Researcher: The site mixes acidic side chains with exposed nonpolar and aromatic ones, so a binder has to satisfy charges while covering surfaces that would otherwise face water. The target is an aminomethyltransferase folate-binding domain-containing protein from Pseudomonadota.

Target sequence: MSYQVEVSSLAHYALINLRGETQVTTNWEAVLDVTFPKSAHTALISRAFSILSLASDHWWVRTALKNEDELFHRLSEAVSGEHAAVTVVTDHFQGFSIKGPDAVAVLRQGFSLDLRRLESGQCTRGGFARCGATLQVVESGRAYELFVEASYSEYVERWLKMAQGHTF

Starting minibinder, 66 residues: GEEREEELEDLAEEIMLPFYEKFYKERKKLFESGDPNFDEKYPKQRKVAAVLFYRMRQALEARLLQ

Backbone model:
């Protein structure tokens, strides 16, 4: 008894953590040549990278792993001497892709929120299967990405596979 | 309660930071070396690291609760 969903671990991406007051975001916006999301739970997805707004002073920039070092240094240099932090967190978190017609049926077993009310491009933070998690809506109803702390990666991977109906 | 559990989770995360940084340095070295098998090695390495991070977090949290 399996849901029609593909669950996989995300790989070959970089995740850069940005913390700073709103006045320093202009420096990062110039480096990335984009406007940062103004809502704490809205993601901006572009061809080169994604920007997740986690809070008013907290963002993740996601890009290809090959771009990690150069982008980290450019973002760091842009706020040198400011009250801001740029940290590579690529290895602090593990992302999972959940896509298919039954994506919501699998995910709602671990979330209490109504996933169908989230729109494409939104992100939200909350408890997933008793872990703190960040959920990104790639395509509402069909495609989601879920990030958890790396220490919970094995547990969450097994949880997702069991929820989709995988037999070990 | 909940405030104590959040405080303990924050402390455990802080203690885990050096281990994440060690893995980051190892992965960066592997990537920058141009290893032709990086795409095969890195996903396996992350899976092993995740199990180790989980065990380390459990041990550290148990120590902090005593």
């Amino acid at each position: 008894m399996s849901y029609q969903v593909e669950v996989s671990s995300l790989a070959h991406y970089a995740l850069i953590n940005l913390r700073g007051e709103t006045q320093v975001t202009t420096n990062w916006e110039a480096v990335l040549d984009v406007t940062f999301p103004k809502s704490a739970h809205t993601a901006l997805i572009s061809r080169a990278f994604s920007i997740l707004s986690l809070a008013s002073d907290h963002w993740w920039v996601r890009t290809a792993l090959k771009n990690e070092d150069e982008l980290f240094h450019r973002l760091s240099e842009a706020v040198s001497g400011e009250h801001a932090a740029v940290t590579v967190v690529t290895d602090h978190f593990q992302g999972f892709s959940i896509k298919g017609p039954d994506a919501v049926a699998v995910l709602r077993q671990g979330f209490s929120l109504d996933l169908r009310r989230l729109e494409s491009g939104q992100c939200t933070r909350g408890g997933f299967a008793r872990c703190g998690a960040t959920l990104q809506v790639v395509e509402s109803g069909r495609a989601y990405e879920l990030f958890v702390e790396a220490s919970y990666s094995e547990y969450v991977e097994r949880w997702l596979k069991m929820a989709q109906g995988h037999t070990f | 309660g909940e405030e104590r559990e959040e405080e303990l989770e924050d402390l455990a995360e802080e203690i885990m930071l050096p281990f994440y940084e060690k893995f980051y340095k190892e992965r960066k070295k592997l990537f920058e070396s141009g290893d032709p098998n990086f795409d095969e090695k890195y996903p396996k390495q992350r899976k092993v690291a995740a199990v180790l991070f989980y065990r380390m977090r459990q041990a550290l949290e148990a120590r902090l609760l005593q």

Modeller: Every structure and binding effect here is a computed estimate that experiments would have to confirm. The binder presents two helices, and each variant is compared with the parent, the best design so far.

Researcher: Should E13->H, Y20->Q, R27->Y and Y42->N together be considered a gain-of-binding variant?

Modeller: No, it is predicted to lose binding heavily, with no reliable pose. In the parent's first helix, Y20 rests on target H92 and R27 pairs with target E68 and D91, while Y42 hydrogen-bonds to D91 from the second. Losing these plausibly outweighs removing E13's repulsion with target E149.

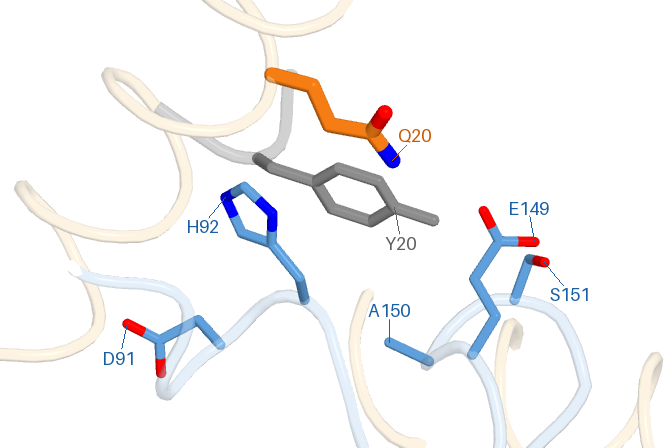
Binder Y20->Q near target H92, E149 and S151, with the old side chain gray, the new one orange and target residues blue. The close-ups each come from a single predicted structure, whose polar contacts are dashed; the text follows the consensus of the predictions, so the two can differ.

Researcher: Characterise the effect of R57->H on binding.

Modeller: Unfavourable: predicted binding suffers. In the second helix, R57 forms a salt bridge with target E149 and lies against Y152. The shorter, mostly neutral histidine makes no lasting contact in this setting.

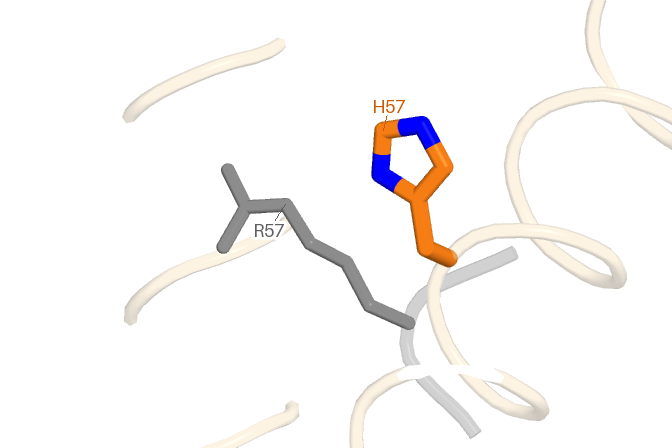
Binder R57->H in close-up.

Researcher: How do R27->K, E32->D, P43->N and R46->A alter the interaction?

Modeller: The modelled interaction is greatly diminished, and no placement is trustworthy. In the second helix, R46 pairs with target D91 and hydrogen-bonds to Q94 and the backbone of T90 and F93. Alanine can do none of that, though the other replacements may contribute, including lysine at R27's salt bridges.

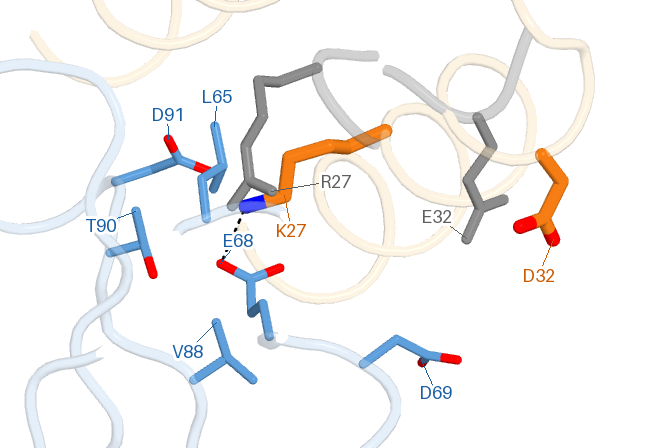
Binder R27->K and E32->D with target E68, D69 and D91.

Researcher: Does F31->D with Y54->H gain binding?

Modeller: No, a large loss is predicted, leaving the pose uncertain. In the first helix F31 covers target L65 and K66, and in the second Y54 covers S151 and Y152. Smaller, more polar residues probably cover these patches poorly.

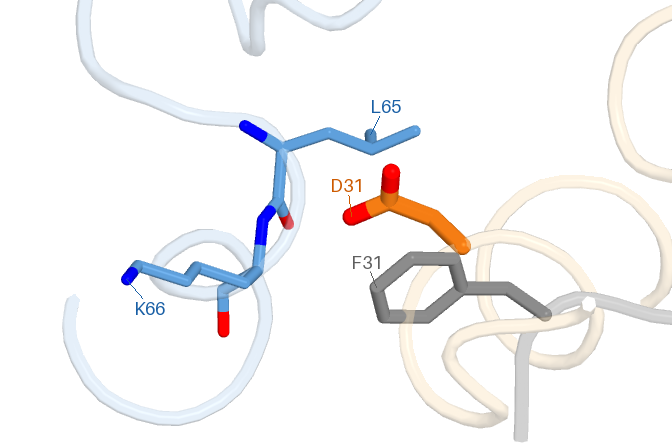
Binder F31->D beside target L65 and K66.

Researcher: What is the effect of Y20->I, Y24->F, F31->V and R46->F?

Modeller: Very unfavourable in the prediction, with no dependable pose. The parent's rings at 20, 24 and 31 meet target H92, V88 and L65, respectively. Two of those rings go, and phenylalanine cannot supply R46's hydrogen bonds, so there are several possible causes.

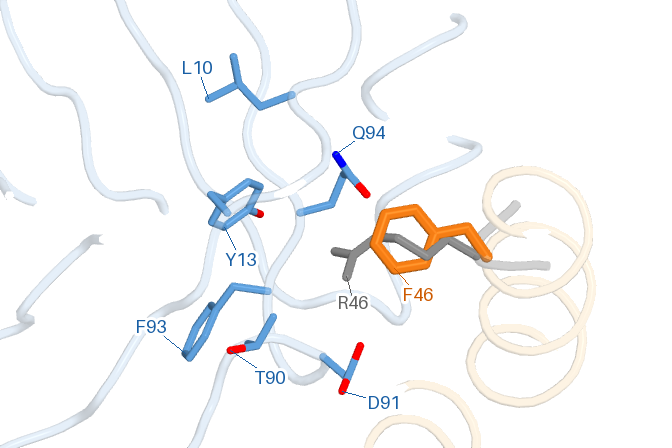
Binder R46->F near target T90, D91, F93 and Q94.

Researcher: State how A50->N and F53->N alter the interaction.

Modeller: It is expected to weaken sharply, and the binder finds no convincing position. In the second helix, A50 just grazes target A150, S151, S153 and E154, while F53 sits on A150 and S151. Asparagine might crowd the first spot or leave the second uncovered.

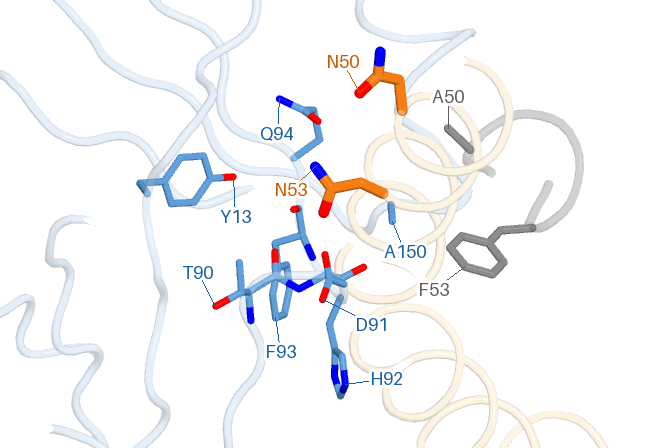
Binder A50->N and F53->N near target H92, F93 and A150.

Researcher: Is F23->K with R46->Y a gain-of-binding variant?

Modeller: No, computed binding falls steeply, without a credible pose. Binder F23, in the first helix, lies against target D91. Lysine there evidently does not make up for the ring and arginine removed, although it offers a positive charge.

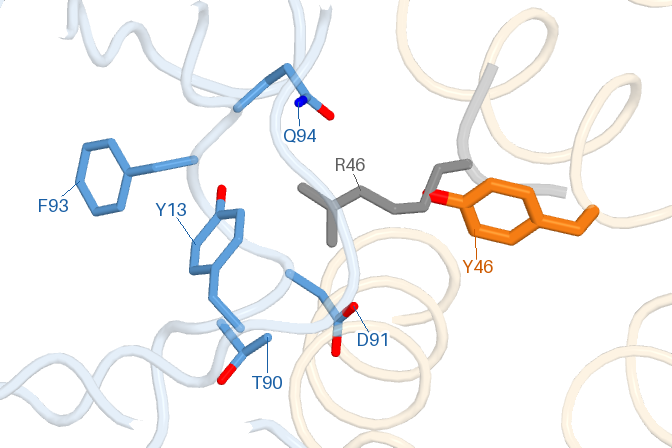
Binder R46->Y near target T90, D91 and Q94.

Researcher: Characterise the effect of D39->Y.

Modeller: Strongly favourable: predicted binding improves greatly, and this becomes the parent. Early in the second helix, D39 touches and hydrogen-bonds to target H12. Tyrosine gives up the bond but keeps the packing, and its broad ring may suit histidine better. Elsewhere, binder Y20 gains contact with target A150 and hydrogen bonds to S151, while F31 leaves L65, so some benefit may come from the binder settling differently.

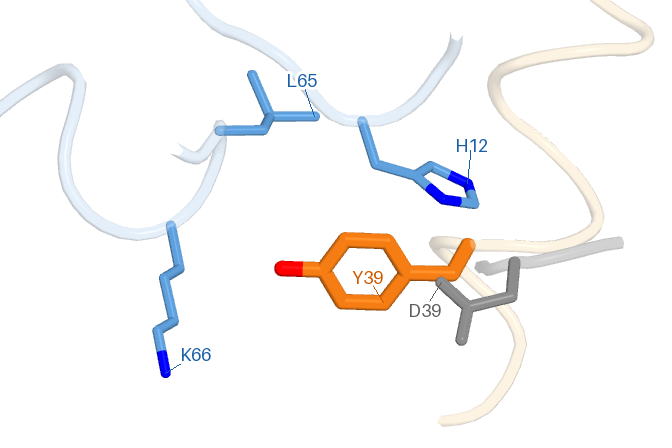
Binder Y39 replacing aspartate beside target H12, L65 and K66.

Researcher: How do E13->Y and P43->E alter the interaction?

Modeller: The predicted interaction is enhanced, and both are carried forward. Binder E13 sat against target E149, acid against acid. Tyrosine removes that repulsion, packs against H92, F93 and E149, and hydrogen-bonds to H92. Position 43, in the second helix, touches target H12 either way. The new contacts suggest the tyrosine matters, but losing a helix proline could also help.

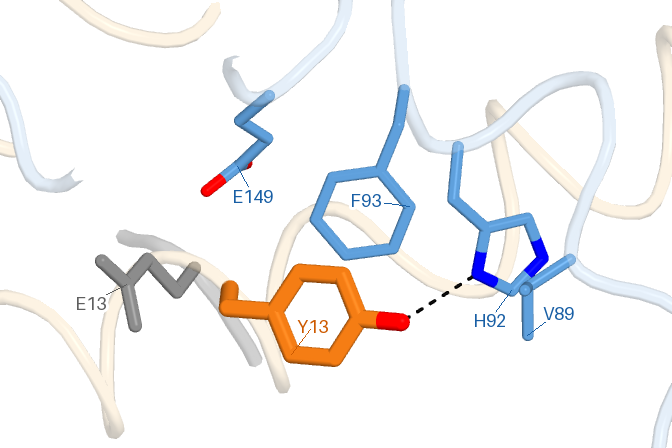
Binder E13->Y among target V89, H92, F93 and E149.

Researcher: Does R57->H gain binding on this parent?

Modeller: No, predicted binding is about neutral, and the parent stays. Histidine trades the salt bridge with target E149 for a hydrogen bond, keeping the bond to S151 and packing on S151 and Y152. Binder Q58 also bonds to Y152. The same replacement made no contact earlier, so its cost seems to depend on the surrounding interface.

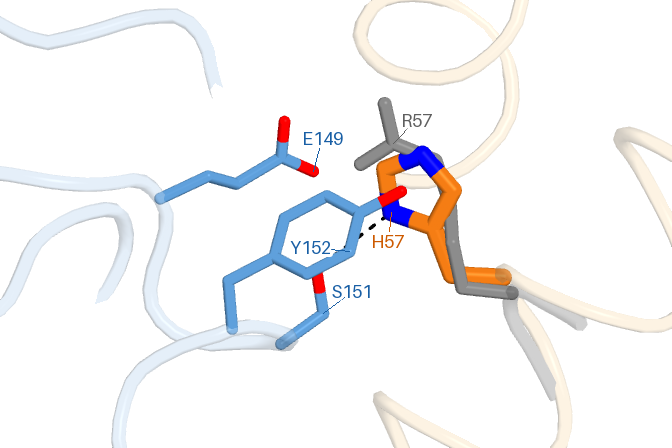
Binder R57->H with target E149, S151 and Y152.

Researcher: What effect does L17->I have?

Modeller: Very unfavourable: modelled binding suffers badly. In the first helix, L17 only brushes target H92, and isoleucine has no stable contact. Binder Y13, one turn away, loses its bond to H92 and its packing on F93 and E149. Branching nearer the backbone may displace that tyrosine.

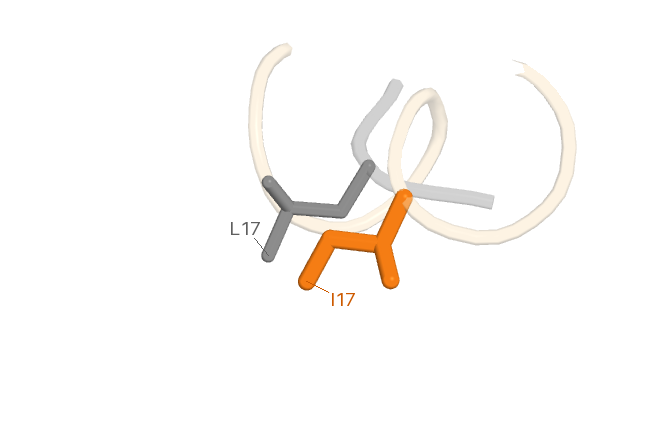
Binder L17->I in close-up.

Researcher: State how Y54->A alters the interaction.

Modeller: It is greatly diminished in the prediction. Alanine still touches target S151 but no longer reaches Y152. The binder shifts, and its Y13 loses the bond to target H92 and contact with F93 and E149. The ring at 54 probably helps fix the whole orientation.

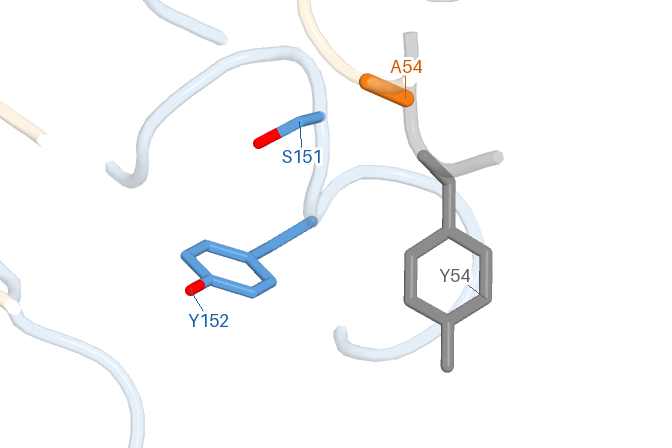
Binder Y54->A beside target S151 and Y152.

Researcher: Should E43->F with R46->E count as a gain?

Modeller: No, a severe loss is predicted, with no reliable docking. Binder E43 had rested on target H12. Glutamate at 46 would face target D91 with the same charge and could not donate hydrogen bonds to the backbone. That is the likelier cause, though the replacements are not separated.

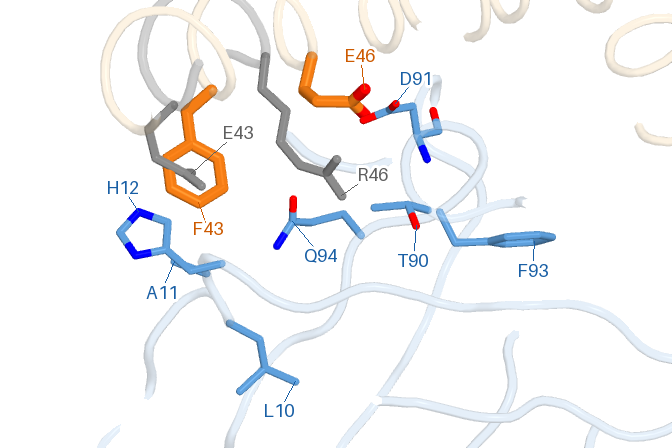
Binder E43->F and R46->E near target H12, D91 and Q94.

Researcher: Characterise the effect of E21->D and Y39->G.

Modeller: Strongly unfavourable for predicted binding. In the first helix, E21 hydrogen-bonds to target H92, and the shorter aspartate does not. Glycine gives up Y39's packing on target H12 and L65, and may loosen the helix. Binder Y13 also comes away from H92 and F93.

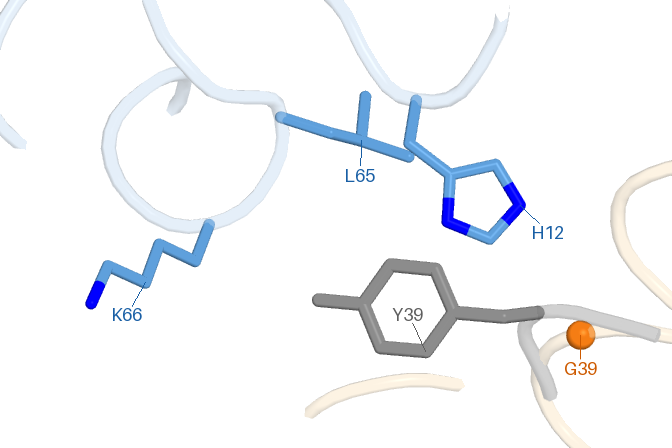
Binder Y39->G near target H12, L65 and K66.

Researcher: How do G1->S, I15->G, Y24->S and R57->H alter the interaction?

Modeller: The computed interaction is enhanced, making this the parent. Positions 1 and 15 have no persistent target contact before or after. Serine at 24 gives up packing on target V88 but adds a hydrogen bond to D91, and H57 again bonds to E149 and S151. Histidine alone was neutral, which points to the other replacements or their combination. The serine's bond is a candidate, but binder E21 and K28 lose polar contacts, so the contacts do not settle it.

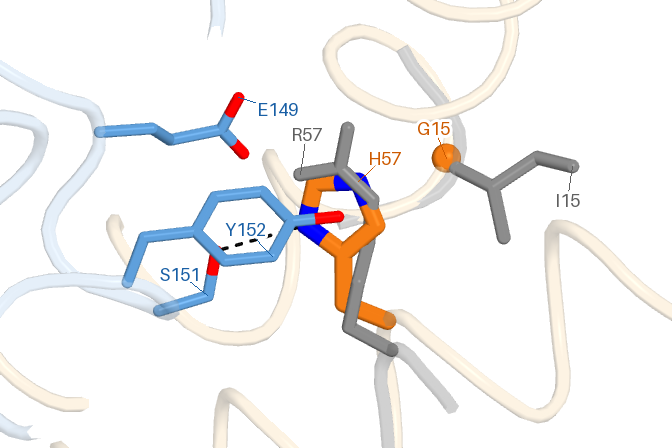
Binder R57->H and I15->G, with target E149, S151 and Y152.

Researcher: Is Y54->F a gain-of-binding variant?

Modeller: No, binding is predicted to be about the same, so tyrosine stays. Phenylalanine keeps the contact with target Y152 and also touches S151. Taken with the alanine result, this suggests that the ring matters and the hydroxyl adds little.

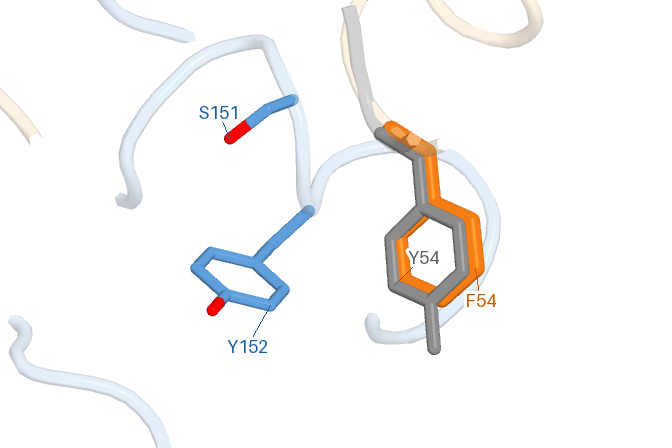
Binder Y54->F beside target S151 and Y152.

Researcher: Which design is best overall?

Modeller: The one carrying G1->S, E13->Y, I15->G, Y24->S, D39->Y, P43->E and R57->H. It is predicted to bind far better than the start, with a confidently modelled interface.

Final sequence: SEEREEELEDLAYEGMLPFYEKFSKERKKLFESGDPNFYEKYEKQRKVAAVLFYRMHQALEARLLQ

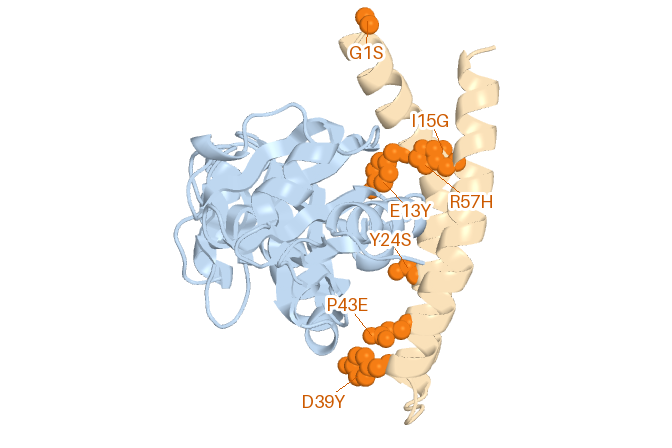
The final complex, with the target pale blue, the binder pale orange and side chains that differ from the start as orange spheres.

Researcher: What does this target want from a binder?

Modeller: The predictions favour positive charges and hydrogen-bond donors around target D91, supplied by binder R27, R46, Y42 and S24. R46 also reaches the target backbone, and every variant replacing it fares far worse, though always alongside other changes.

They also favour aromatic rings around that polar centre: binder Y39 on target H12, Y13 and Y20 around H92 and E149, F53 on A150 and S151, and tyrosine or phenylalanine at 54 on Y152. Binder F31 and F38 cover target K66 and L65. Position 57 accepts histidine where it can reach target E149 and S151, and otherwise does better with arginine.

The predictions argue against stripping the ring from binder position 39 or 54 and, less directly, against acids facing target D91 or E149. They also favour keeping leucine at 17, where even isoleucine is costly despite how little that position touches the target.